Designing a nanobody against ribosomal protein L29

The target is bacterial 50S ribosomal protein L29, or possibly one domain of it. The site is a helical surface, where glutamines lie among hydrophobic side chains, together with an adjoining loop.

Target sequence: MTKKMTELTGAEVNKGVQASESGGTMITGAGIDFYKLLTIRQALQLQMVGMRMSSRLPQGTTLARRHLGLKGNKESLLRQVQELIDRIQAERAADAAERAADAD

Starting nanobody (VHH) sequence: EVQLVESGGGLVQPGGSLRLSCTASGMIPSNNAMGWYRQAPGNQRELAATILSLGRTYYADSVKGRFTISRDKNTVYLQMNSLKPEDTAVYYCHLVEFPGLFQHREYWGQGTQVTVSS

Computed backbone of the complex, before any changes:
């Protein structure tokens, strides 16, 4: 994979999260990548509770290091992941506000 | 407060199947994990399976391939196939919620007995 998930923008994510005509939500492209980022945060939080699970699925620290290229201990990784999510969510809100203003 | 309501335990023969369910009553934050721990007589309580609210699953090695955890909002299901006598235990529904980045809160069900015996 040549594009890092840490480079996601809120506008890209908004394009990947669309309402369907049936009233559901379709998640594609950058929306799927943002969903994965949220999942990594949950895995880190679960790992910090001290729950050890014998599973083929990697631990939250492993996911953050491999898929995001981040470094640090589990607390630092969780903070870095949250900072990414906060930035993306702020960009999503700004994008949504700009679209609403253009429609007026 | 959140309450967990469990069902689905019972007595089955080796090779049989059971389906456990657990519903969290009340309002819970969207960031959580639900699952099942089990405790056999004389043993410590151990994780069997858990599912994150975003869908990622984890299984103990001893149940992998035989148990399937799934979730519909605040209800979690554990499909237990190919049951063995070693699976005999009290199964406890477990919910952990993450109200803040470094904060957690756990809830436990009352437990349901699963007995696998010929």
């Amino acid at each position: 994979m040549t594009k890092k998930m840490t480079e996601l923008t809120g506008a890209e994510v908004n394009k990947g999260v669309q309402a369907s005509e049936s009233g559901g939500t379709m998640i594609t492209g950058a929306g799927i990548d943002f969903y994965k980022l949220l999942t990594i945060r949950q895995a880190l939080q679960l790992q910090m509770v001290g729950m050890r699970m014998s599973s083929r699925l990697p631990q939250g620290t492993t996911l953050a290091r491999r898929h995001l290229g981040l470094k640090g201990n589990k607390e630092s990784l969780l903070r870095q992941v949250q900072e990414l999510i906060d930035r993306i969510q702020a960009e999503r809100a700004a994008d949504a506000a700009e679209r609403a203003a253009d429609a007026d | 407060e959140v309450q967990l309501v469990e069902s689905g335990g019972g007595l089955v023969q080796p090779g049989g199947s059971l389906r456990l369910s657990c519903t969290a009553s009340g309002m819970i934050p969207s960031n959580n994990a639900m699952g099942w721990y089990r405790q056999a007589p004389g043993n410590q309580r151990e994780l069997a399976a858990t599912i994150l609210s975003l869908g990622r699953t984890y299984y103990a090695d001893s149940v992998k391939g035989r148990f399937t955890i799934s979730r519909d909002k605040n209800t979690v299901y554990l499909q237990m196939n190919s049951l063995k006598p070693e699976d005999t235990a009290v199964y406890y529904c477990h919910l952990v919620e993450f109200p803040g980045l470094f904060q957690h809160r756990e809830y436990w069900g009352q437990g349901t007995q699963v007995t696998v015996s010929s």

Nothing here has been assayed; all structures and effects on binding are computed. Numbering runs sequentially along each chain, without an antibody scheme.

At the start, the binder's Asn31 in CDR1 hydrogen-bonds to target Gln42 and Gln45. CDR2 lies along the helix from target Tyr35 to Leu46 and reaches the loop, while CDR3 covers target Val49 and extends to the helix bearing Leu78. Each candidate is made from the running best, initially this design.

The verdict predicted for Tyr58Met is detrimental. In CDR2, the tyrosine rests against target Leu46, Met53 and Leu57, whereas methionine reaches only Met53, and several packing contacts elsewhere disappear. A flexible chain probably covers this patch less well than a broad ring. The starting design stays.

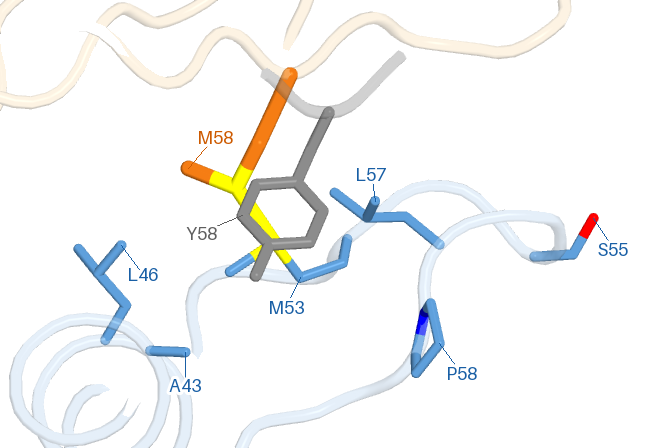
Tyr58Met, with the old side chain in gray, the new in orange, and target residues including Leu46, Met53 and Leu57 in blue. Only one of the repeated predictions is pictured each time, with dashes for its possible hydrogen bonds; a bond that most other predictions lack is treated as absent in the text.

Leu52Ala/Arg56Gly appears to boost predicted binding and becomes the running best. These CDR2 side chains had touched target Gln42 and Leu46, and Thr39, respectively. Now Ala52 meets target Met53, and Gly56 only grazes the loop. Binder Thr57 gains backbone-to-backbone hydrogen bonds with target Met53 and Ser55, while binder Tyr58 trades target Met53 and Leu57 for Arg52. Removing bulk may let the backbones pair, though neither mutation can be credited alone.

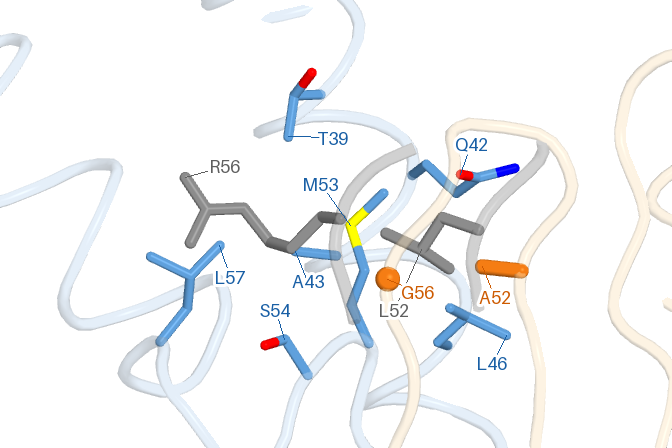
Leu52Ala/Arg56Gly near target Thr39, Gln42, Leu46 and Met53.

His94Ile/Leu101Phe greatly destabilizes the modelled complex and is dropped. In CDR3, position 94 loses its contact with target Met51. Phe101 lies against target Leu78, Arg79 and Gln82 but lacks the leucine's backbone hydrogen bond to Gln45. Either loss could matter.

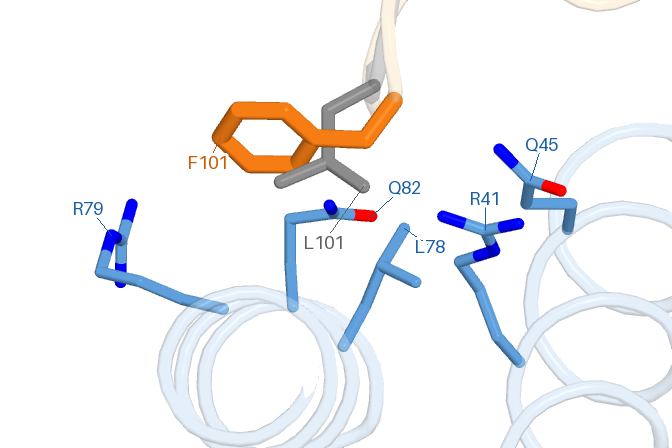
Leu101Phe near target Gln45, Leu78, Arg79 and Gln82.

With Phe102Trp, predicted binding holds. Both CDR3 rings contact target Met48, Glu75, Leu78 and Arg79, so the larger one seems to fit without adding anything. Binder Thr57 loses its bond to target Met53, and Phe102 is kept.

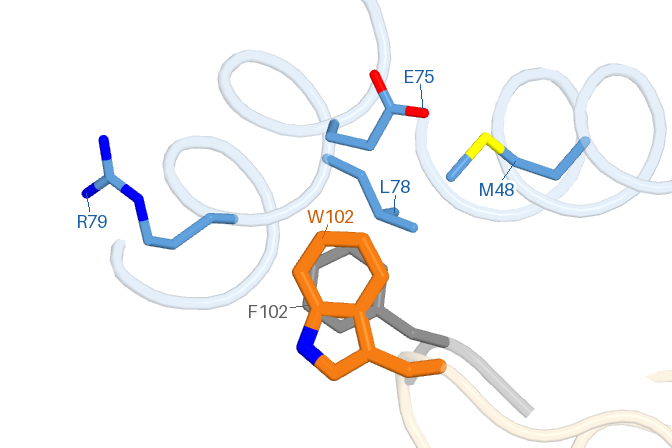
Phe102Trp among target Met48, Glu75, Leu78 and Arg79.

Where Val96Leu/Leu101Phe is made, predicted affinity falls sharply, and the pair is discarded. Leu96 in CDR3 adds target Val49 to the valine's Met51 contact, but binder Phe98 loses Val49. Phe101 keeps the bond to target Gln45 this time, yet packs only against Gln82. Two poor candidates share Leu101Phe, which casts suspicion on it without isolating it.

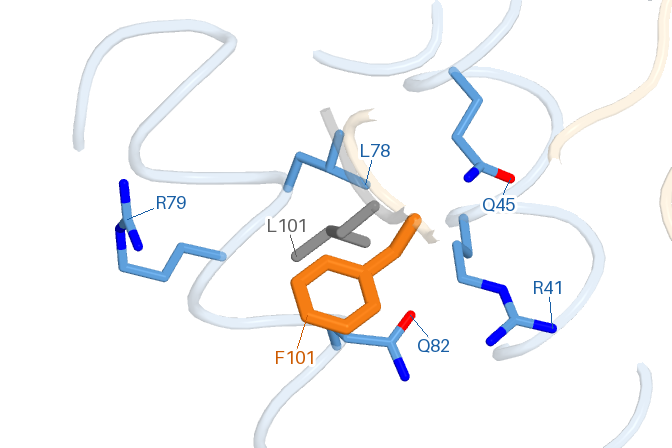
Leu101Phe beside target Gln45, Leu78 and Gln82.

Under Leu54Tyr/Phe98Tyr, computed binding is far worse, and neither mutation is kept. Leu54 had nestled against target Tyr35, Leu38 and Gln42, and Phe98 against target Gln45, Leu46 and Val49. The mutant cannot be placed reliably on the target, so contacts cannot explain the result.

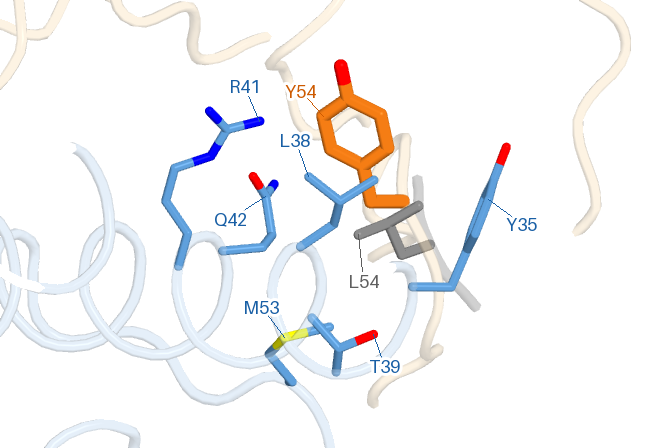
Leu54Tyr with target Tyr35, Leu38 and Gln42.

Ala52Leu/Arg105Ile is predicted to be detrimental and is set aside. Position 105 in CDR3 has no lasting contact in either form. The restored Leu52 regains target Gln42 and Leu46, but the binder shifts and its Thr57 loses both backbone bonds to the loop. This suggests that a small residue at 52 permits the pairing.

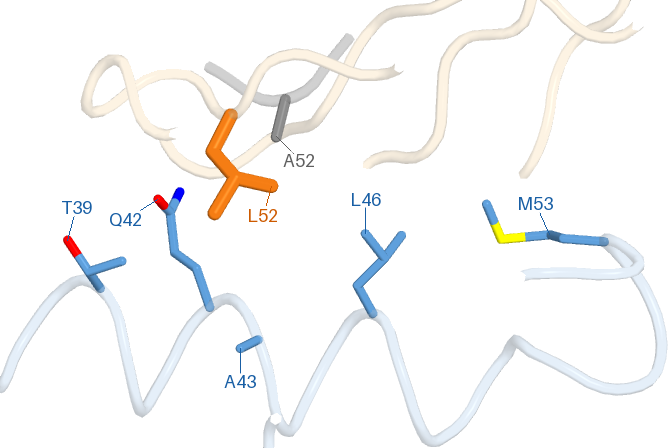
Ala52Leu near target Gln42, Leu46 and Met53.

Asn31Ile/His94Arg appears to compromise modelled binding severely and is dropped. Isoleucine cannot make the asparagine's side-chain hydrogen bonds to target Gln42 and Gln45. Arg94 exchanges packing against target Met51 for a bond to the backbone of Val49, which apparently does not compensate.

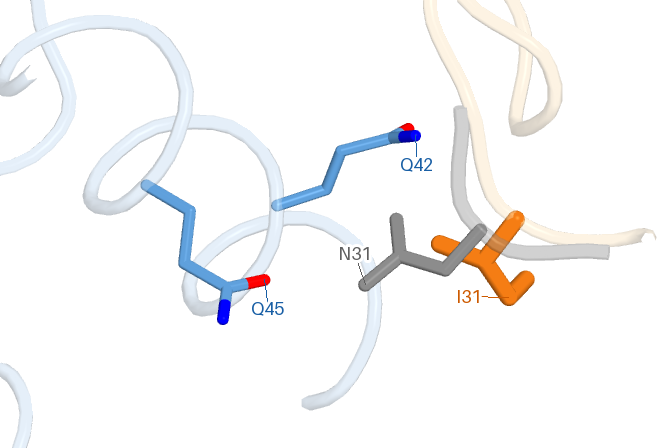
Asn31Ile beside target Gln42 and Gln45.

Phe98Met leaves the predicted stability of the complex about unchanged. Methionine retains target Gln45 and Leu46 but loses Val49, while binder Gly100 gains a backbone bond to Gln45 and binder Leu101 reaches target Arg41. A ring seems dispensable at this CDR3 position, although Phe98 stays.

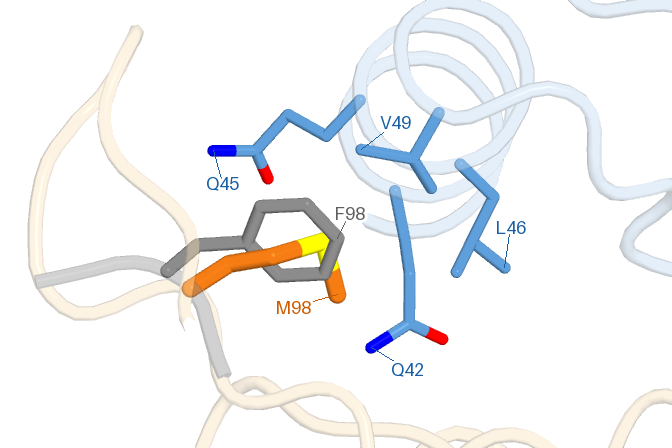
Phe98Met near target Gln45, Leu46 and Val49.

For Tyr59Leu, computed binding holds steady. This CDR2 residue bonds to target Ser55 through its backbone, which probably explains why either side chain serves. The running best keeps Tyr59.

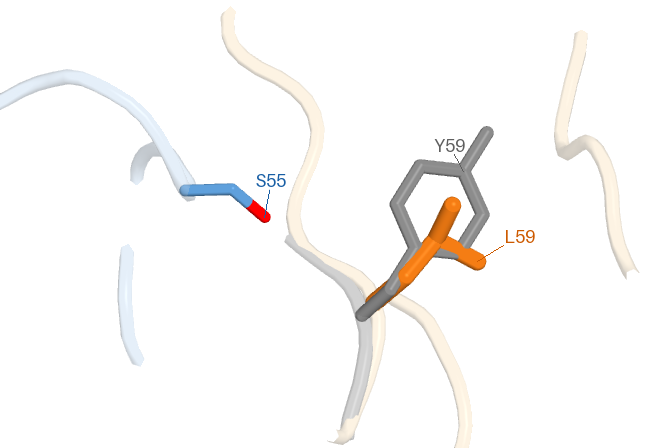
Tyr59Leu beside target Ser55.

Where Ser53Ile/Gly56Phe is made, predicted affinity climbs, giving a new running best. Ser53 had hydrogen-bonded to target Gln42; Ile53 bonds to it through the backbone and packs against target Leu38, Thr39 and Gln42. Phe56 spans target Thr39, Met53, Ser54 and Leu57, where glycine hardly made contact. The added nonpolar packing between helix and loop plausibly outweighs binder Leu54's loss of its backbone bonds and its contact with target Leu38.

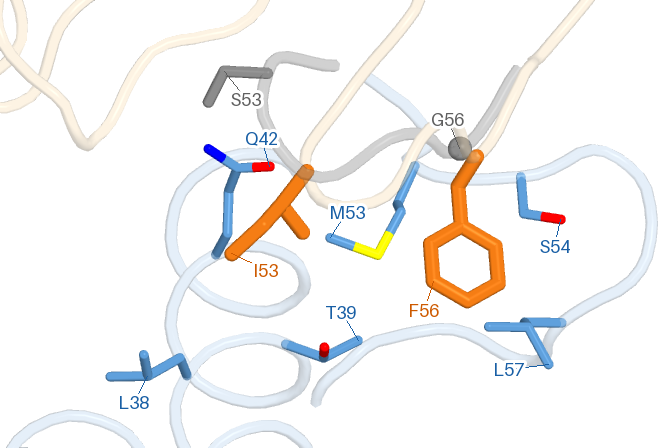
Ser53Ile/Gly56Phe among target Leu38, Thr39, Gln42, Met53 and Leu57.

Under Pro29Ile, predicted binding is better, and the mutation is carried forward. Neither residue touches the target steadily, so contacts do not explain the gain. Replacing a rigid proline might change how CDR1 settles.

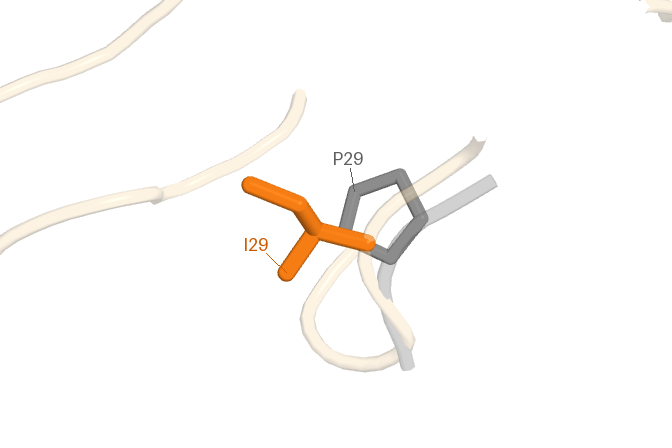
Pro29Ile, with no target residue close enough to draw.

The computed verdict on Leu54Val/Tyr59Lys is strongly detrimental, and it is discarded. Val54 makes backbone bonds to target Tyr35 and Gln42 in place of the leucine's packing against Tyr35, while binder Ile53 loses its packing along the helix. Lys59 keeps the bond to target Ser55. Extra hydrogen bonds evidently need not repay lost packing.

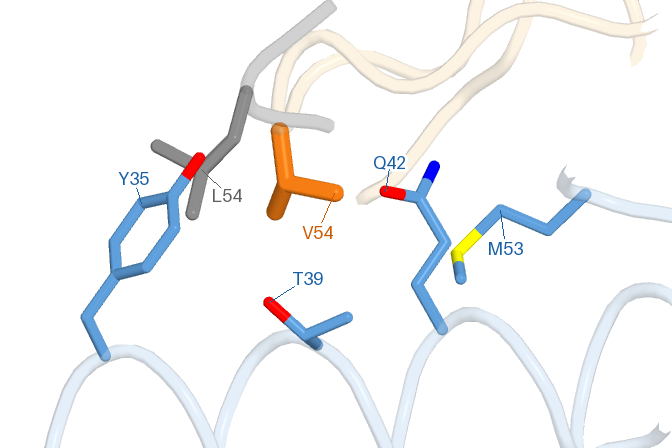
Leu54Val near target Tyr35, Thr39 and Gln42.

Tyr58His/Gly100Ile appears to weaken predicted binding greatly and is not kept. The smaller His58 retains target Arg52 and Ser54 but loses Ser55, and binder Ile53 leaves target Met53. Ile100, like glycine, only brushes target Gln45. Reduced loop coverage or strain in CDR3 could be responsible.

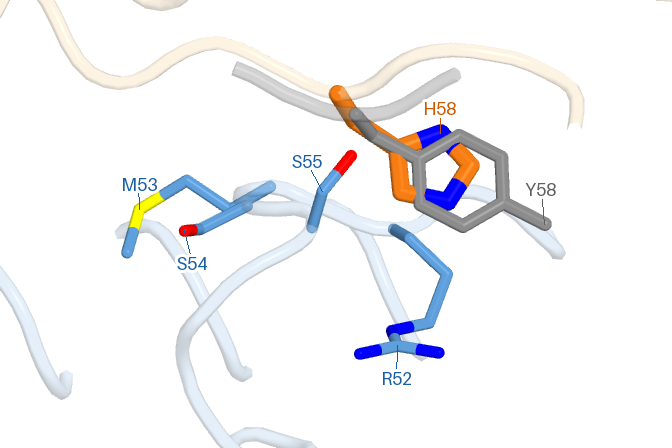
Tyr58His beside target Arg52, Ser54 and Ser55.

Asn32Asp/Phe102Trp destabilizes the modelled complex and is dropped. Asp32 in CDR1 keeps the backbone bond to target Gln42, and Trp102 keeps the phenylalanine's partners, though binder Ile53 loses target Met53. Since Phe102Trp was neutral in an earlier background, the new charge is the likelier cause.

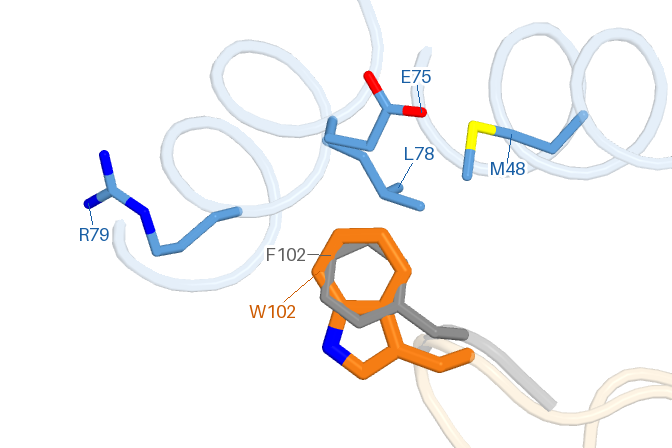
Phe102Trp with target Met48, Glu75, Leu78 and Arg79.

With Gly100Ile/Leu101Thr, predicted binding worsens greatly, so the running best stands. Leu101 had bonded to target Gln45 and rested against Leu78, Arg79 and Gln82. Neither new residue holds a contact, and binder Phe102 loses target Met48. Adjacent beta-branched residues may distort the tip of CDR3, and threonine offers less hydrophobic surface.

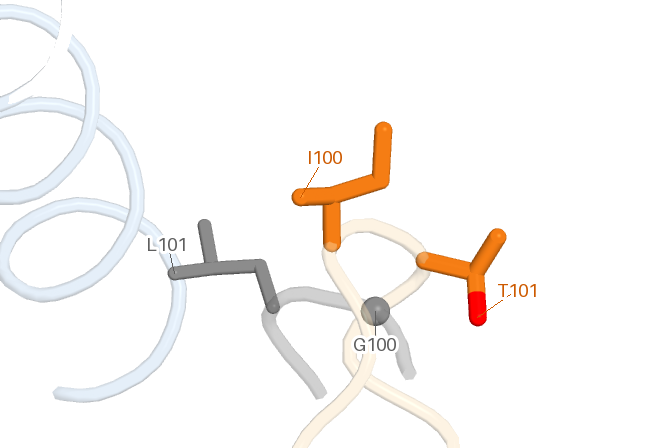
Gly100Ile/Leu101Thr, with the old binder laid onto the new pose and no target residue close enough to draw.

Where Phe56Tyr is made, expected affinity is preserved. Both rings touch target Thr39, Met53, Ser54 and Leu57, suggesting that the ring does the work and the hydroxyl is merely tolerated. Phe56 remains.

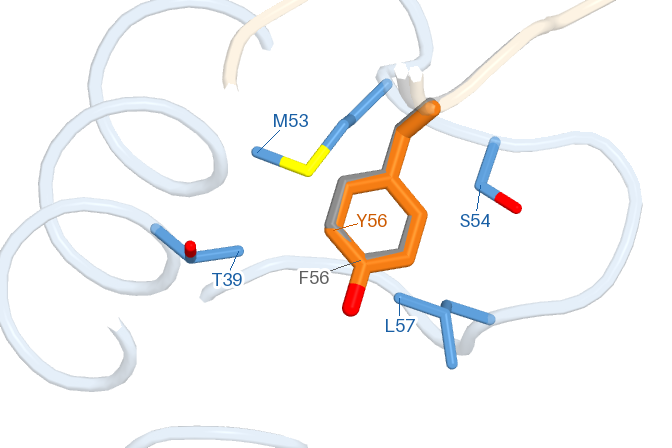
Phe56Tyr among target Thr39, Met53, Ser54 and Leu57.

Under Asn31Gln/Ala52Val, modelled binding is far worse, and the pair is discarded. The longer Gln31 bonds to target Arg41 and Gln45, giving up Gln42. Val52 adds target Gln42 to its Met53 contact, while binder Ile53 loses target Leu38, Thr39 and its bond to Gln42. Either enlargement may upset a close fit.

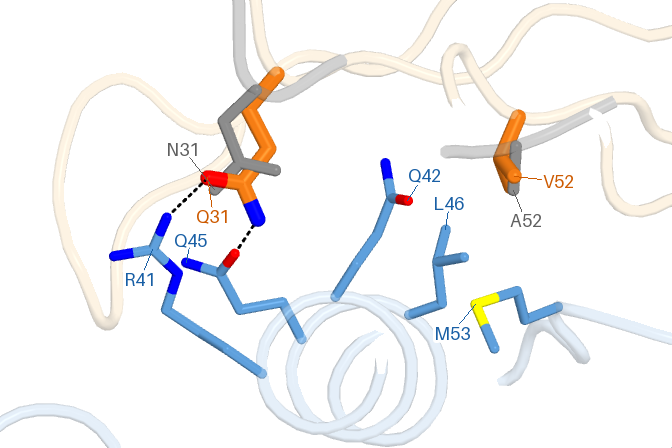
Asn31Gln/Ala52Val near target Arg41, Gln42, Gln45 and Met53.

Phe56Ser is predicted to be strongly detrimental and is dropped. Of the ring's partners, serine retains only target Met53. Binder Ile53 also loses target Leu38 and Thr39, and binder Asn31 its bond to Gln42. Since tyrosine is tolerated here, a large ring probably both fills the space and steadies other contacts.

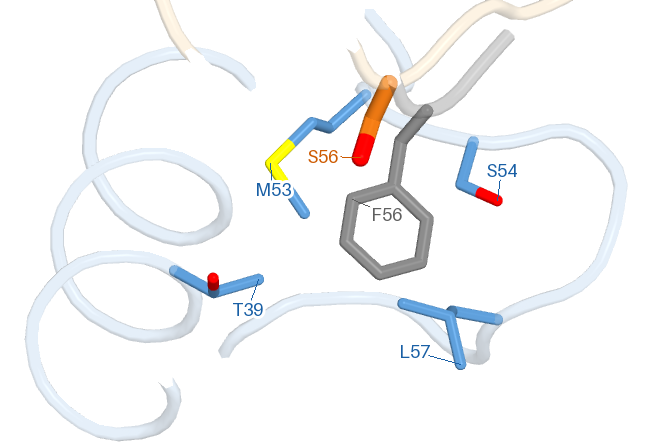
Phe56Ser with target Thr39, Met53, Ser54 and Leu57.

The best design overall carries Pro29Ile/Leu52Ala/Ser53Ile/Arg56Phe. It is predicted to bind far better than the start, with a confidently modelled interface.

Final sequence: EVQLVESGGGLVQPGGSLRLSCTASGMIISNNAMGWYRQAPGNQRELAATIAILGFTYYADSVKGRFTISRDKNTVYLQMNSLKPEDTAVYYCHLVEFPGLFQHREYWGQGTQVTVSS

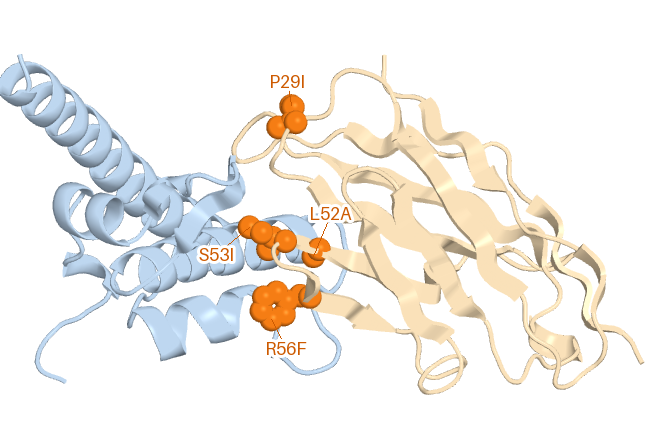
The final complex, with the target in pale blue, the binder in pale orange, and side chains that differ from the start as orange spheres.

The predictions favor a CDR2 that bridges the target's helix and loop. That means a small alanine at binder position 52, a hydrophobic isoleucine at 53 against target Leu38 and Thr39, and an aromatic ring at 56 reaching target Met53 and Leu57. Binder Leu54 covers target Tyr35 and binder Tyr58 lies along the loop, flanked by backbone bonds to target Ser55. In CDR1, they favor Asn31 for target Gln42 and Gln45, and isoleucine over proline at 29.

In CDR3, the favored design keeps His94 and Val96 against target Met51, Gly100 in the loop, and Leu101 against target Leu78, with phenylalanine or methionine at 98 and an aromatic residue at 102. The predictions argue against serine at binder position 56 and, in the starting design, methionine at 58. Less certainly, because those mutations came in pairs, they also discourage enlarging 52 or 100 and replacing Asn31, His94, Leu54 or Leu101.